A tyrosine on a helix of the target, a DUF1484 family protein from Oxalobacteraceae, lies in the middle of the site addressed by this 72-residue helical minibinder.

Target sequence: MLQANDIQHRFHLLEQAIGQASQACSAERSVPGELRDSIRRLDLHSDTAKEVLLSQDQPRIHKLMHDMERLSERARQVCINVPHLSAHMRGAVSYMHGQLMELKRDLRINN

Starting binder: SDKETVERKKKELDEAAKAGVTSDELERLNIELMQAVMAASADSPNAFVELGDLWDHMVPLEKEVLAREAAQ

Co-folded model of the target and the binder:
Amino acid sequence: MLQANDIQHRFHLLEQAIGQASQACSAERSVPGELRDSIRRLDLHSDTAKEVLLSQDQPRIHKLMHDMERLSERARQVCINVPHLSAHMRGAVSYMHGQLMELKRDLRINN
Amino acid sequence: SDKETVERKKKELDEAAKAGVTSDELERLNIELMQAVMAASADSPNAFVELGDLWDHMVPLEKEVLAREAAQ
């Protein structure tokens, strides 16, 4: 059963987490292009995500969450493979990924 | 306390990894641990640094569990 207030709150937390990852990316001196691009694309998706989530169009929601999950996992893998990235950058990406996974769970994407 | 909750969840994560939980269950525990860290550090400017340092602990456990699953 979907909890509308929980979904909107979870999305707000995700949106903030993407913003903080973007700020961390801008502050980091040497950010791999793949990480920068992944975060930028997540930010672009977040701009339309509220409309998509409110549409209750399940195929559209599923595609959005799948696309965002792939981008977030890509960013996560860069942080694993590039050891000179700061703890702050890694933490921001880790938190963003966690918030996305929580939103996916709340939306019950597996059905 | 919030710090005690973080340490308890860290031990739970370590024990679960040794006990052979699935990678999906380990990810759930990782997310719960991250949430506990953020709750304990809500007013701290170093919250993301703490998560980044926790990352160095979590990644080896994840690799171990994934390697175990691949061997099955």

All structures and outcomes here are computed, so better and worse refer to predicted scores and never to measured affinity.

That tyrosine is Y95. At the start, binder M38 from helix 2 and F48 and L51 from helix 3 gather around it. Further along helix 3, binder W55 and V59 lie against target I80, while binder D56 and E62 form salt bridges with target R90 and R76.

R28D, in helix 2, scores about the same as the start. The arginine only grazes target R105, whereas the aspartate forms a salt bridge with it. Pairing opposite charges brings no net gain here, perhaps because water competes for both groups, and the start remains the running best.

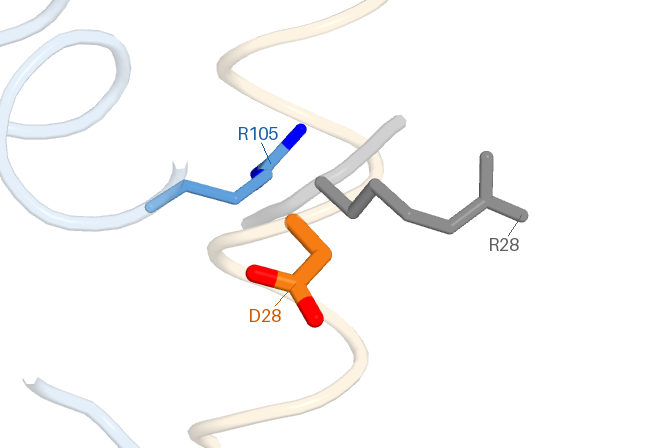
R28D beside target R105, with the old side chain in gray, the new one in orange and the target residue in blue. Throughout, dashed lines are the polar contacts of just the one model drawn; the discussion ignores those that don't recur across predictions.

Q35N, also in helix 2, is predicted to bind better. The glutamine makes only glancing contact with target R10 and E102, while the asparagine hydrogen-bonds to target Q99. One methylene less appears to put the same amide where it has a partner. This design becomes the running best.

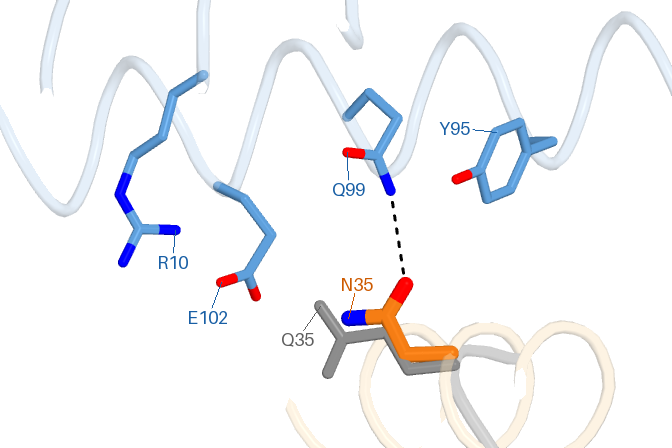
Q35N with target R10, Y95, Q99 and E102.

E27F/D53Y leaves predicted binding essentially unchanged. Binder position 27 gives up a hydrogen bond to target H97 and finds no lasting replacement, while the new tyrosine in helix 3 rests on target A87, which the aspartate hardly reaches. A loss and a gain may cancel, or neither may matter much. Neither mutation is kept.

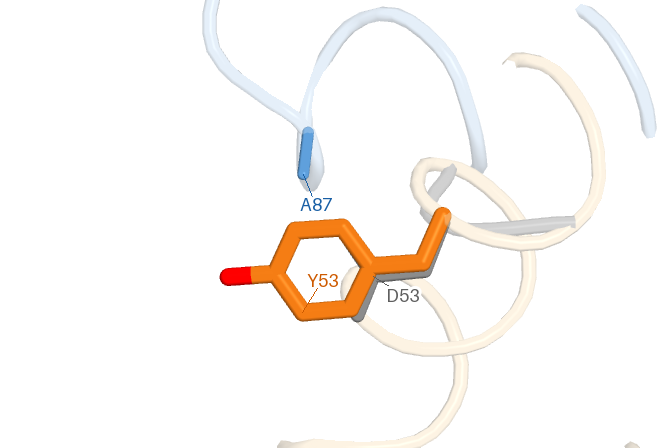
D53Y next to target A87.

F48L/G52W is strongly disfavored by the calculation. In the running best, binder F48 nestles among target Q20, H88, G91, A92 and Y95, and the backbone of binder G52 hydrogen-bonds to target R90. The variant has no reliable modelled placement. Leucine may underfill the phenylalanine's space and tryptophan may crowd the target helix, but the effects cannot be separated.

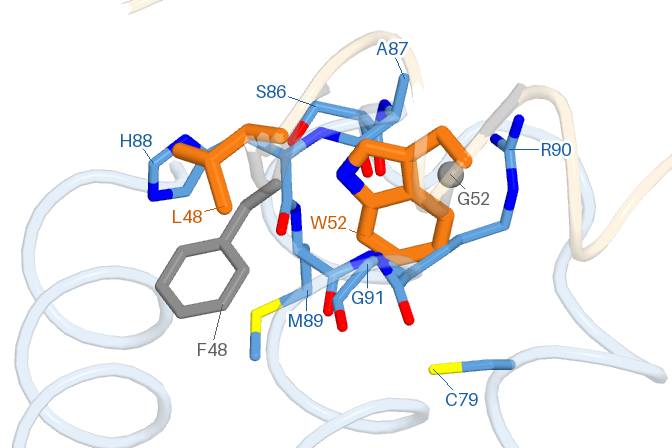
F48L/G52W laid onto the earlier pose, near target C79 and the stretch from S86 to G91.

D43N/V65A is expected to enhance affinity. Neither binder position 43, in a loop, nor 65, in helix 3, holds a steady contact with the target before or after. The contacts therefore do not explain the gain, and neither mutation can be credited alone. Both join Q35N in the running best.

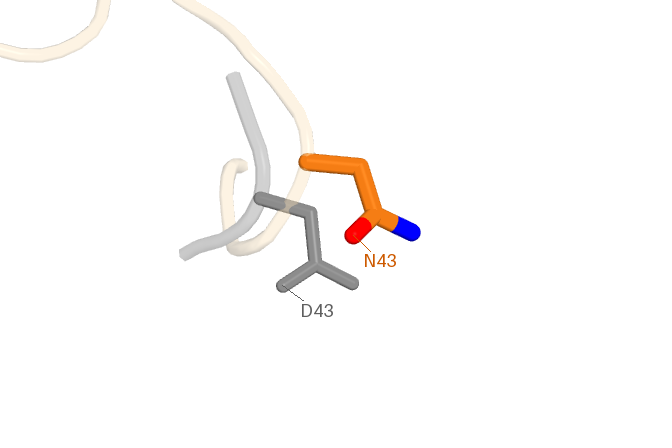
D43N in a binder loop, with no target residue near enough to draw.

L51S/G52Q is a much poorer predicted binder. Binder L51 normally covers target G91 and Y95, and its neighbor G52 skims target A87, R90 and G91. With the mutations, the binding geometry becomes uncertain. Serine removes nonpolar surface and glutamine adds bulk where the helices run close, so either could be responsible.

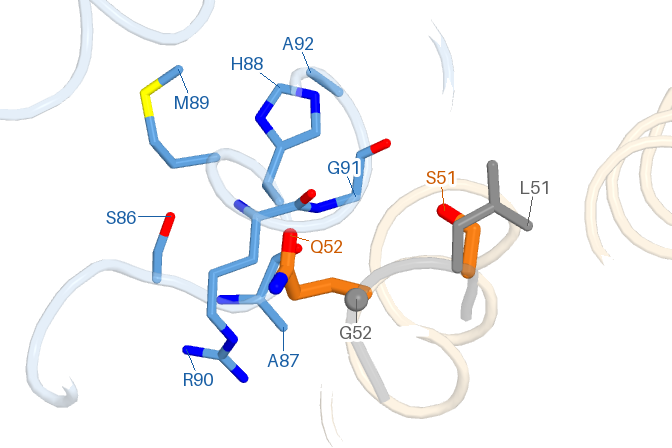
L51S/G52Q superimposed on the earlier pose, with target residues S86 through A92.

D56S is predicted to bind far worse. The aspartate's salt bridge from helix 3 to target R90 disappears, and the serine is modelled against target Y95 instead. That change of partner suggests that the binder sits differently, and that the charge pair helps hold it in register.

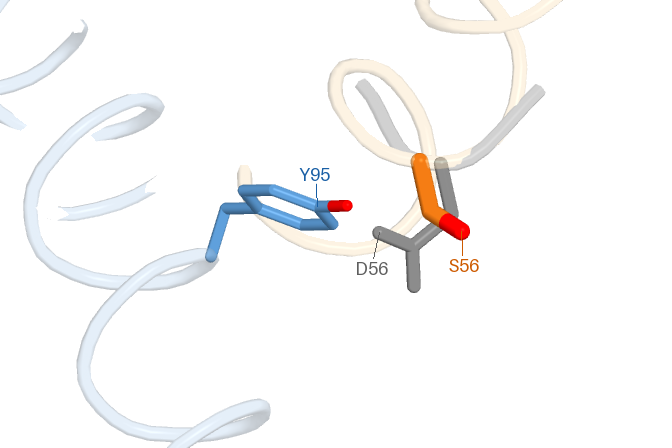
D56S and target Y95, with the old binder laid onto the new pose.

L51G is far inferior by the score. Glycine removes the side chain that lies over target G91 and Y95, and the model no longer settles on a convincing complex. This single mutation isolates binder position 51. The likely cost is lost hydrophobic packing, although glycine may also loosen helix 3.

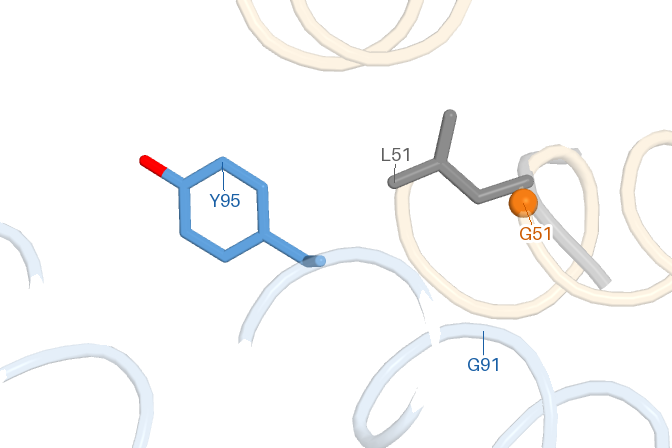
L51G opposite target G91 and Y95.

M34G is expected to reduce affinity. The methionine reaches from helix 2 to target S94 and Y95, and glycine keeps neither contact. The penalty is clear but smaller than for L51G, suggesting that this side chain plays a supporting part in burying the tyrosine.

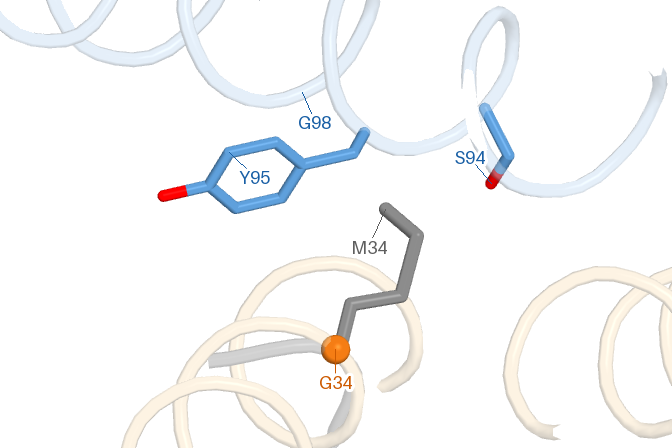
M34G facing target S94, Y95 and G98.

The calculation heavily disfavors E62D. The glutamate in helix 3 pairs with target R76, whereas the aspartate variant cannot be placed with confidence. The charge is the same, so the shorter reach is a plausible cause, possibly compounded by aspartate's lower preference for helices.

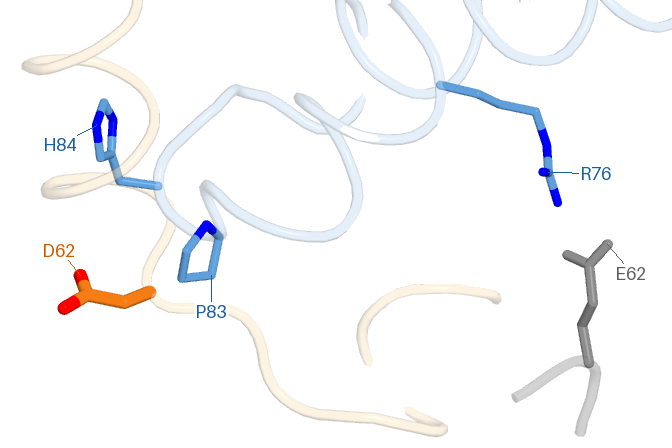
E62D overlaid on the earlier pose, with target R76, P83 and H84.

G52D is expected to reduce affinity sharply. The glycine sits lightly against target A87, R90 and G91, and no dependable pose emerges with aspartate there. There is probably too little room for a side chain, especially a charged one that must shed water. Crowding would also fit the double mutations that put tryptophan or glutamine here.

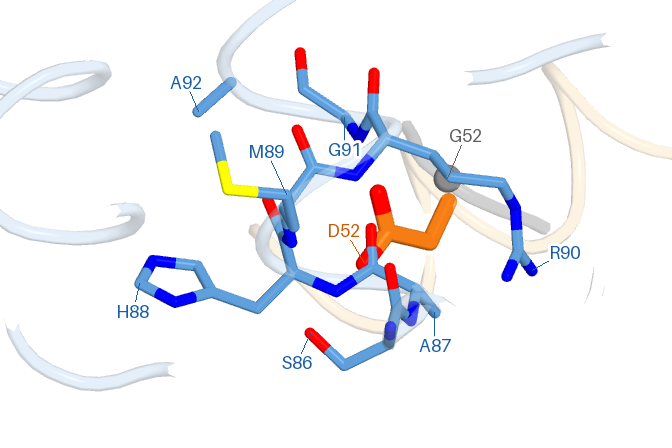
G52D laid onto the earlier pose, alongside target residues S86 through A92.

F48W/G52W makes a far poorer predicted binder. The larger ring must fit where binder F48 meets target Q20, H88, G91, A92 and Y95, and another replaces the glycine beside target A87, R90 and G91. The resulting pose is too uncertain to interpret. Because G52W could account for the loss alone, tolerance for tryptophan at position 48 remains unknown.

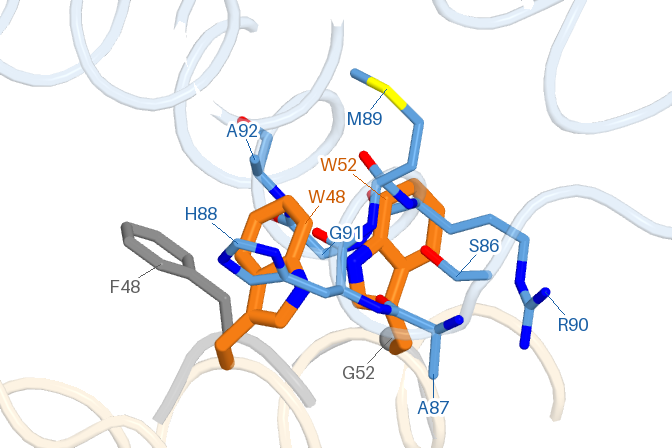
F48W/G52W placed on the earlier pose, with target residues S86 through A92.

I31N/D56Y is greatly inferior by the score. Binder I31, in helix 2, contacts target G98, M101 and E102, a patch that a polar amide may suit less well. Tyrosine at binder position 56 cannot keep the salt bridge to target R90. No trustworthy complex is modelled, and since D56S is already costly alone, the share due to I31N is unclear.

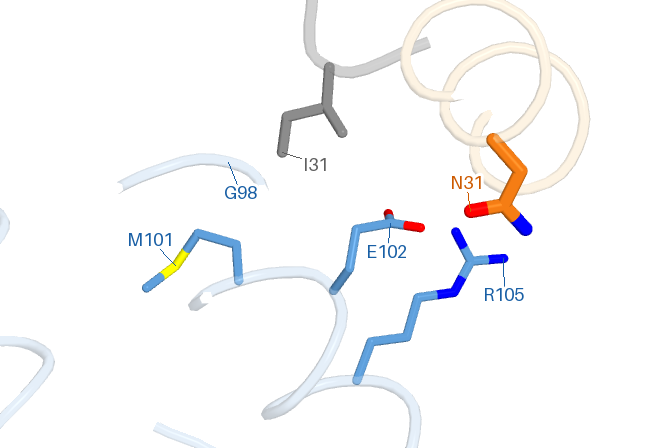
I31N superimposed on the earlier pose, near target G98, M101, E102 and R105.

L51K/K63T is predicted to bind much worse. Lysine brings a charge to the leucine's place over target G91 and Y95, while threonine replaces a helix 3 residue that merely brushes target I80. The variant's placement is unresolved. L51K is the likelier cause, given the other results at that position, but this design does not isolate it.

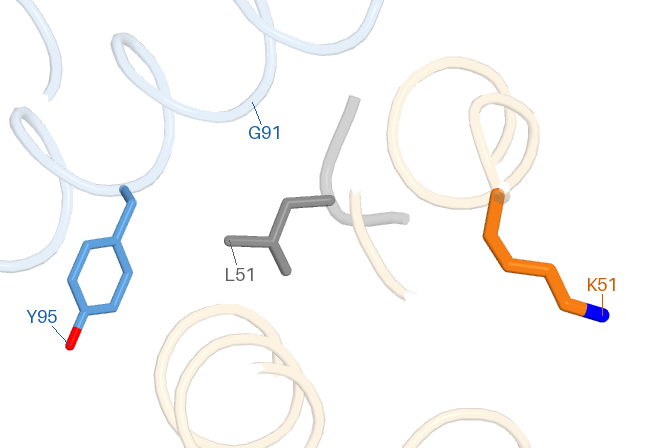
L51K overlaid on the earlier pose, with target G91 and Y95.

With M38R, the design is strongly disfavored by the calculation. Both methionine and arginine lean from helix 2 onto target Y95, but the binder shifts in the variant. Accommodating a charged group at this largely nonpolar patch may disturb the surrounding fit, even though the tyrosine contact survives.

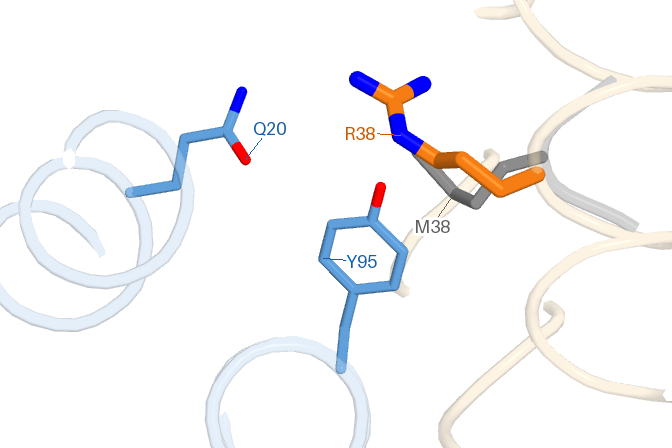
M38R beside target Q20 and Y95.

W55F is predicted to bind far better. In the running best, this helix 3 tryptophan contacts target C79, I80 and S94. Phenylalanine keeps those partners and also lies against target R76 and R90, the arginines used by the binder's salt bridges. Tryptophan reaches them too in the starting design, so the advantage may lie in how comfortably the smaller ring fits. W55F enters the running best.

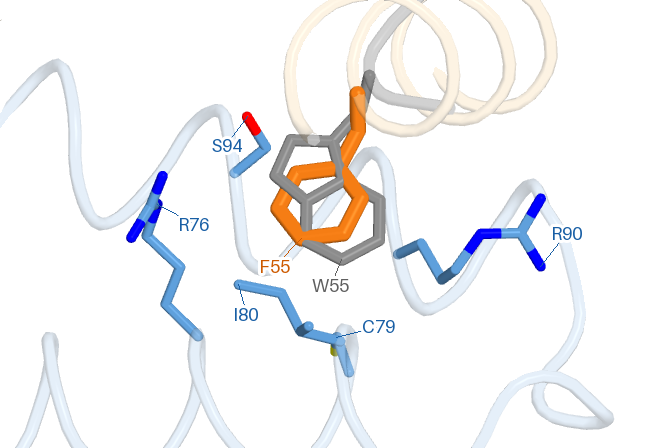
W55F among target R76, C79, I80, R90 and S94.

R8K makes no appreciable difference to the score. The mutation preserves a positive charge in helix 1, where neither side chain has a persistent contact with the target. It is not carried forward.

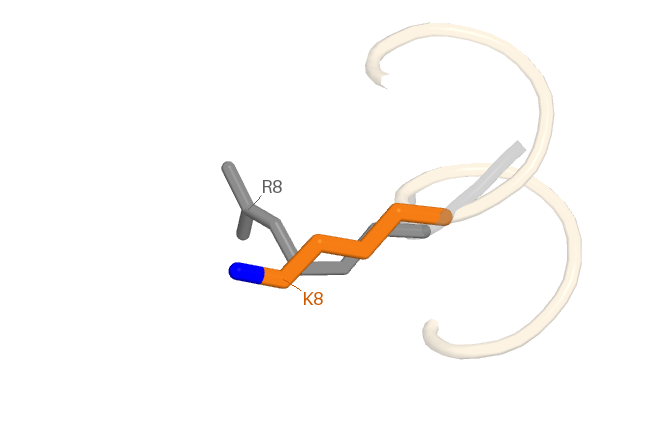
R8K in binder helix 1, with no target residue close enough to show.

P45L is neither favored nor disfavored by the calculation. The proline, near the start of helix 3, scarcely meets target H88, while leucine settles against it. Added contact at this edge of the site appears to be worth little, and the proline stays.

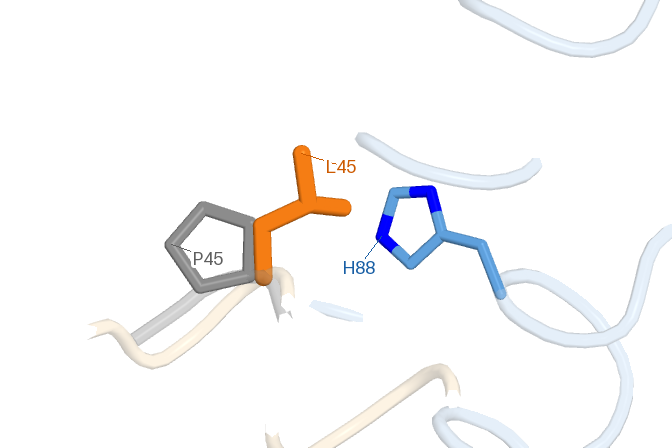
P45L next to target H88.

The best design overall is Q35N/D43N/W55F/V65A, a far better predicted binder than the start, with a confidently modelled interface.

Its sequence: SDKETVERKKKELDEAAKAGVTSDELERLNIELMNAVMAASANSPNAFVELGDLFDHMVPLEKEALAREAAQ

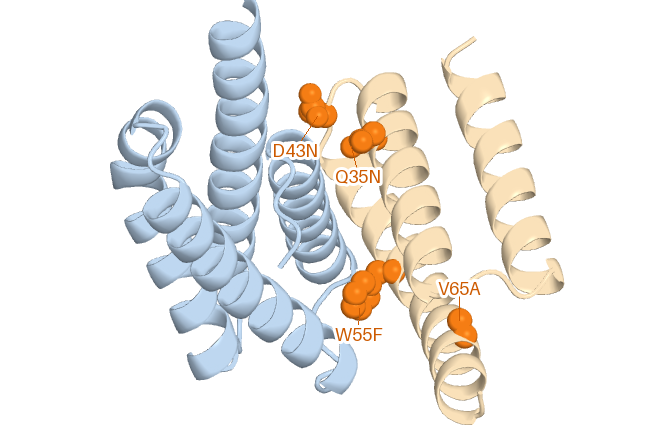
The whole final complex, with the target in pale blue, the binder in pale orange and the side chains that differ from the start as orange spheres.

For this target, the predictions favor nonpolar cover around Y95, supplied by binder M34, M38, F48 and L51, with glycine at binder position 52 where the helices approach closely. They prefer phenylalanine to tryptophan at binder position 55, against target C79, I80 and S94. Flanking that ring, they favor binder D56 paired with target R90 and the longer E62 paired with target R76. Asparagine at binder position 35 adds a hydrogen bond to target Q99. Binder I31, V49 and V59 complete the modelled packing, although these, like F48, are never varied alone.

The calculations argue against stripping the side chain from binder position 34 or 51, placing arginine at 38, adding bulk or charge at 52, removing the acid at 56 or shortening it at 62. Extra contacts at the rim, with target R105, A87 or H88, show no predicted benefit in these designs, so the fit of the nonpolar core and its flanking salt bridges comes first.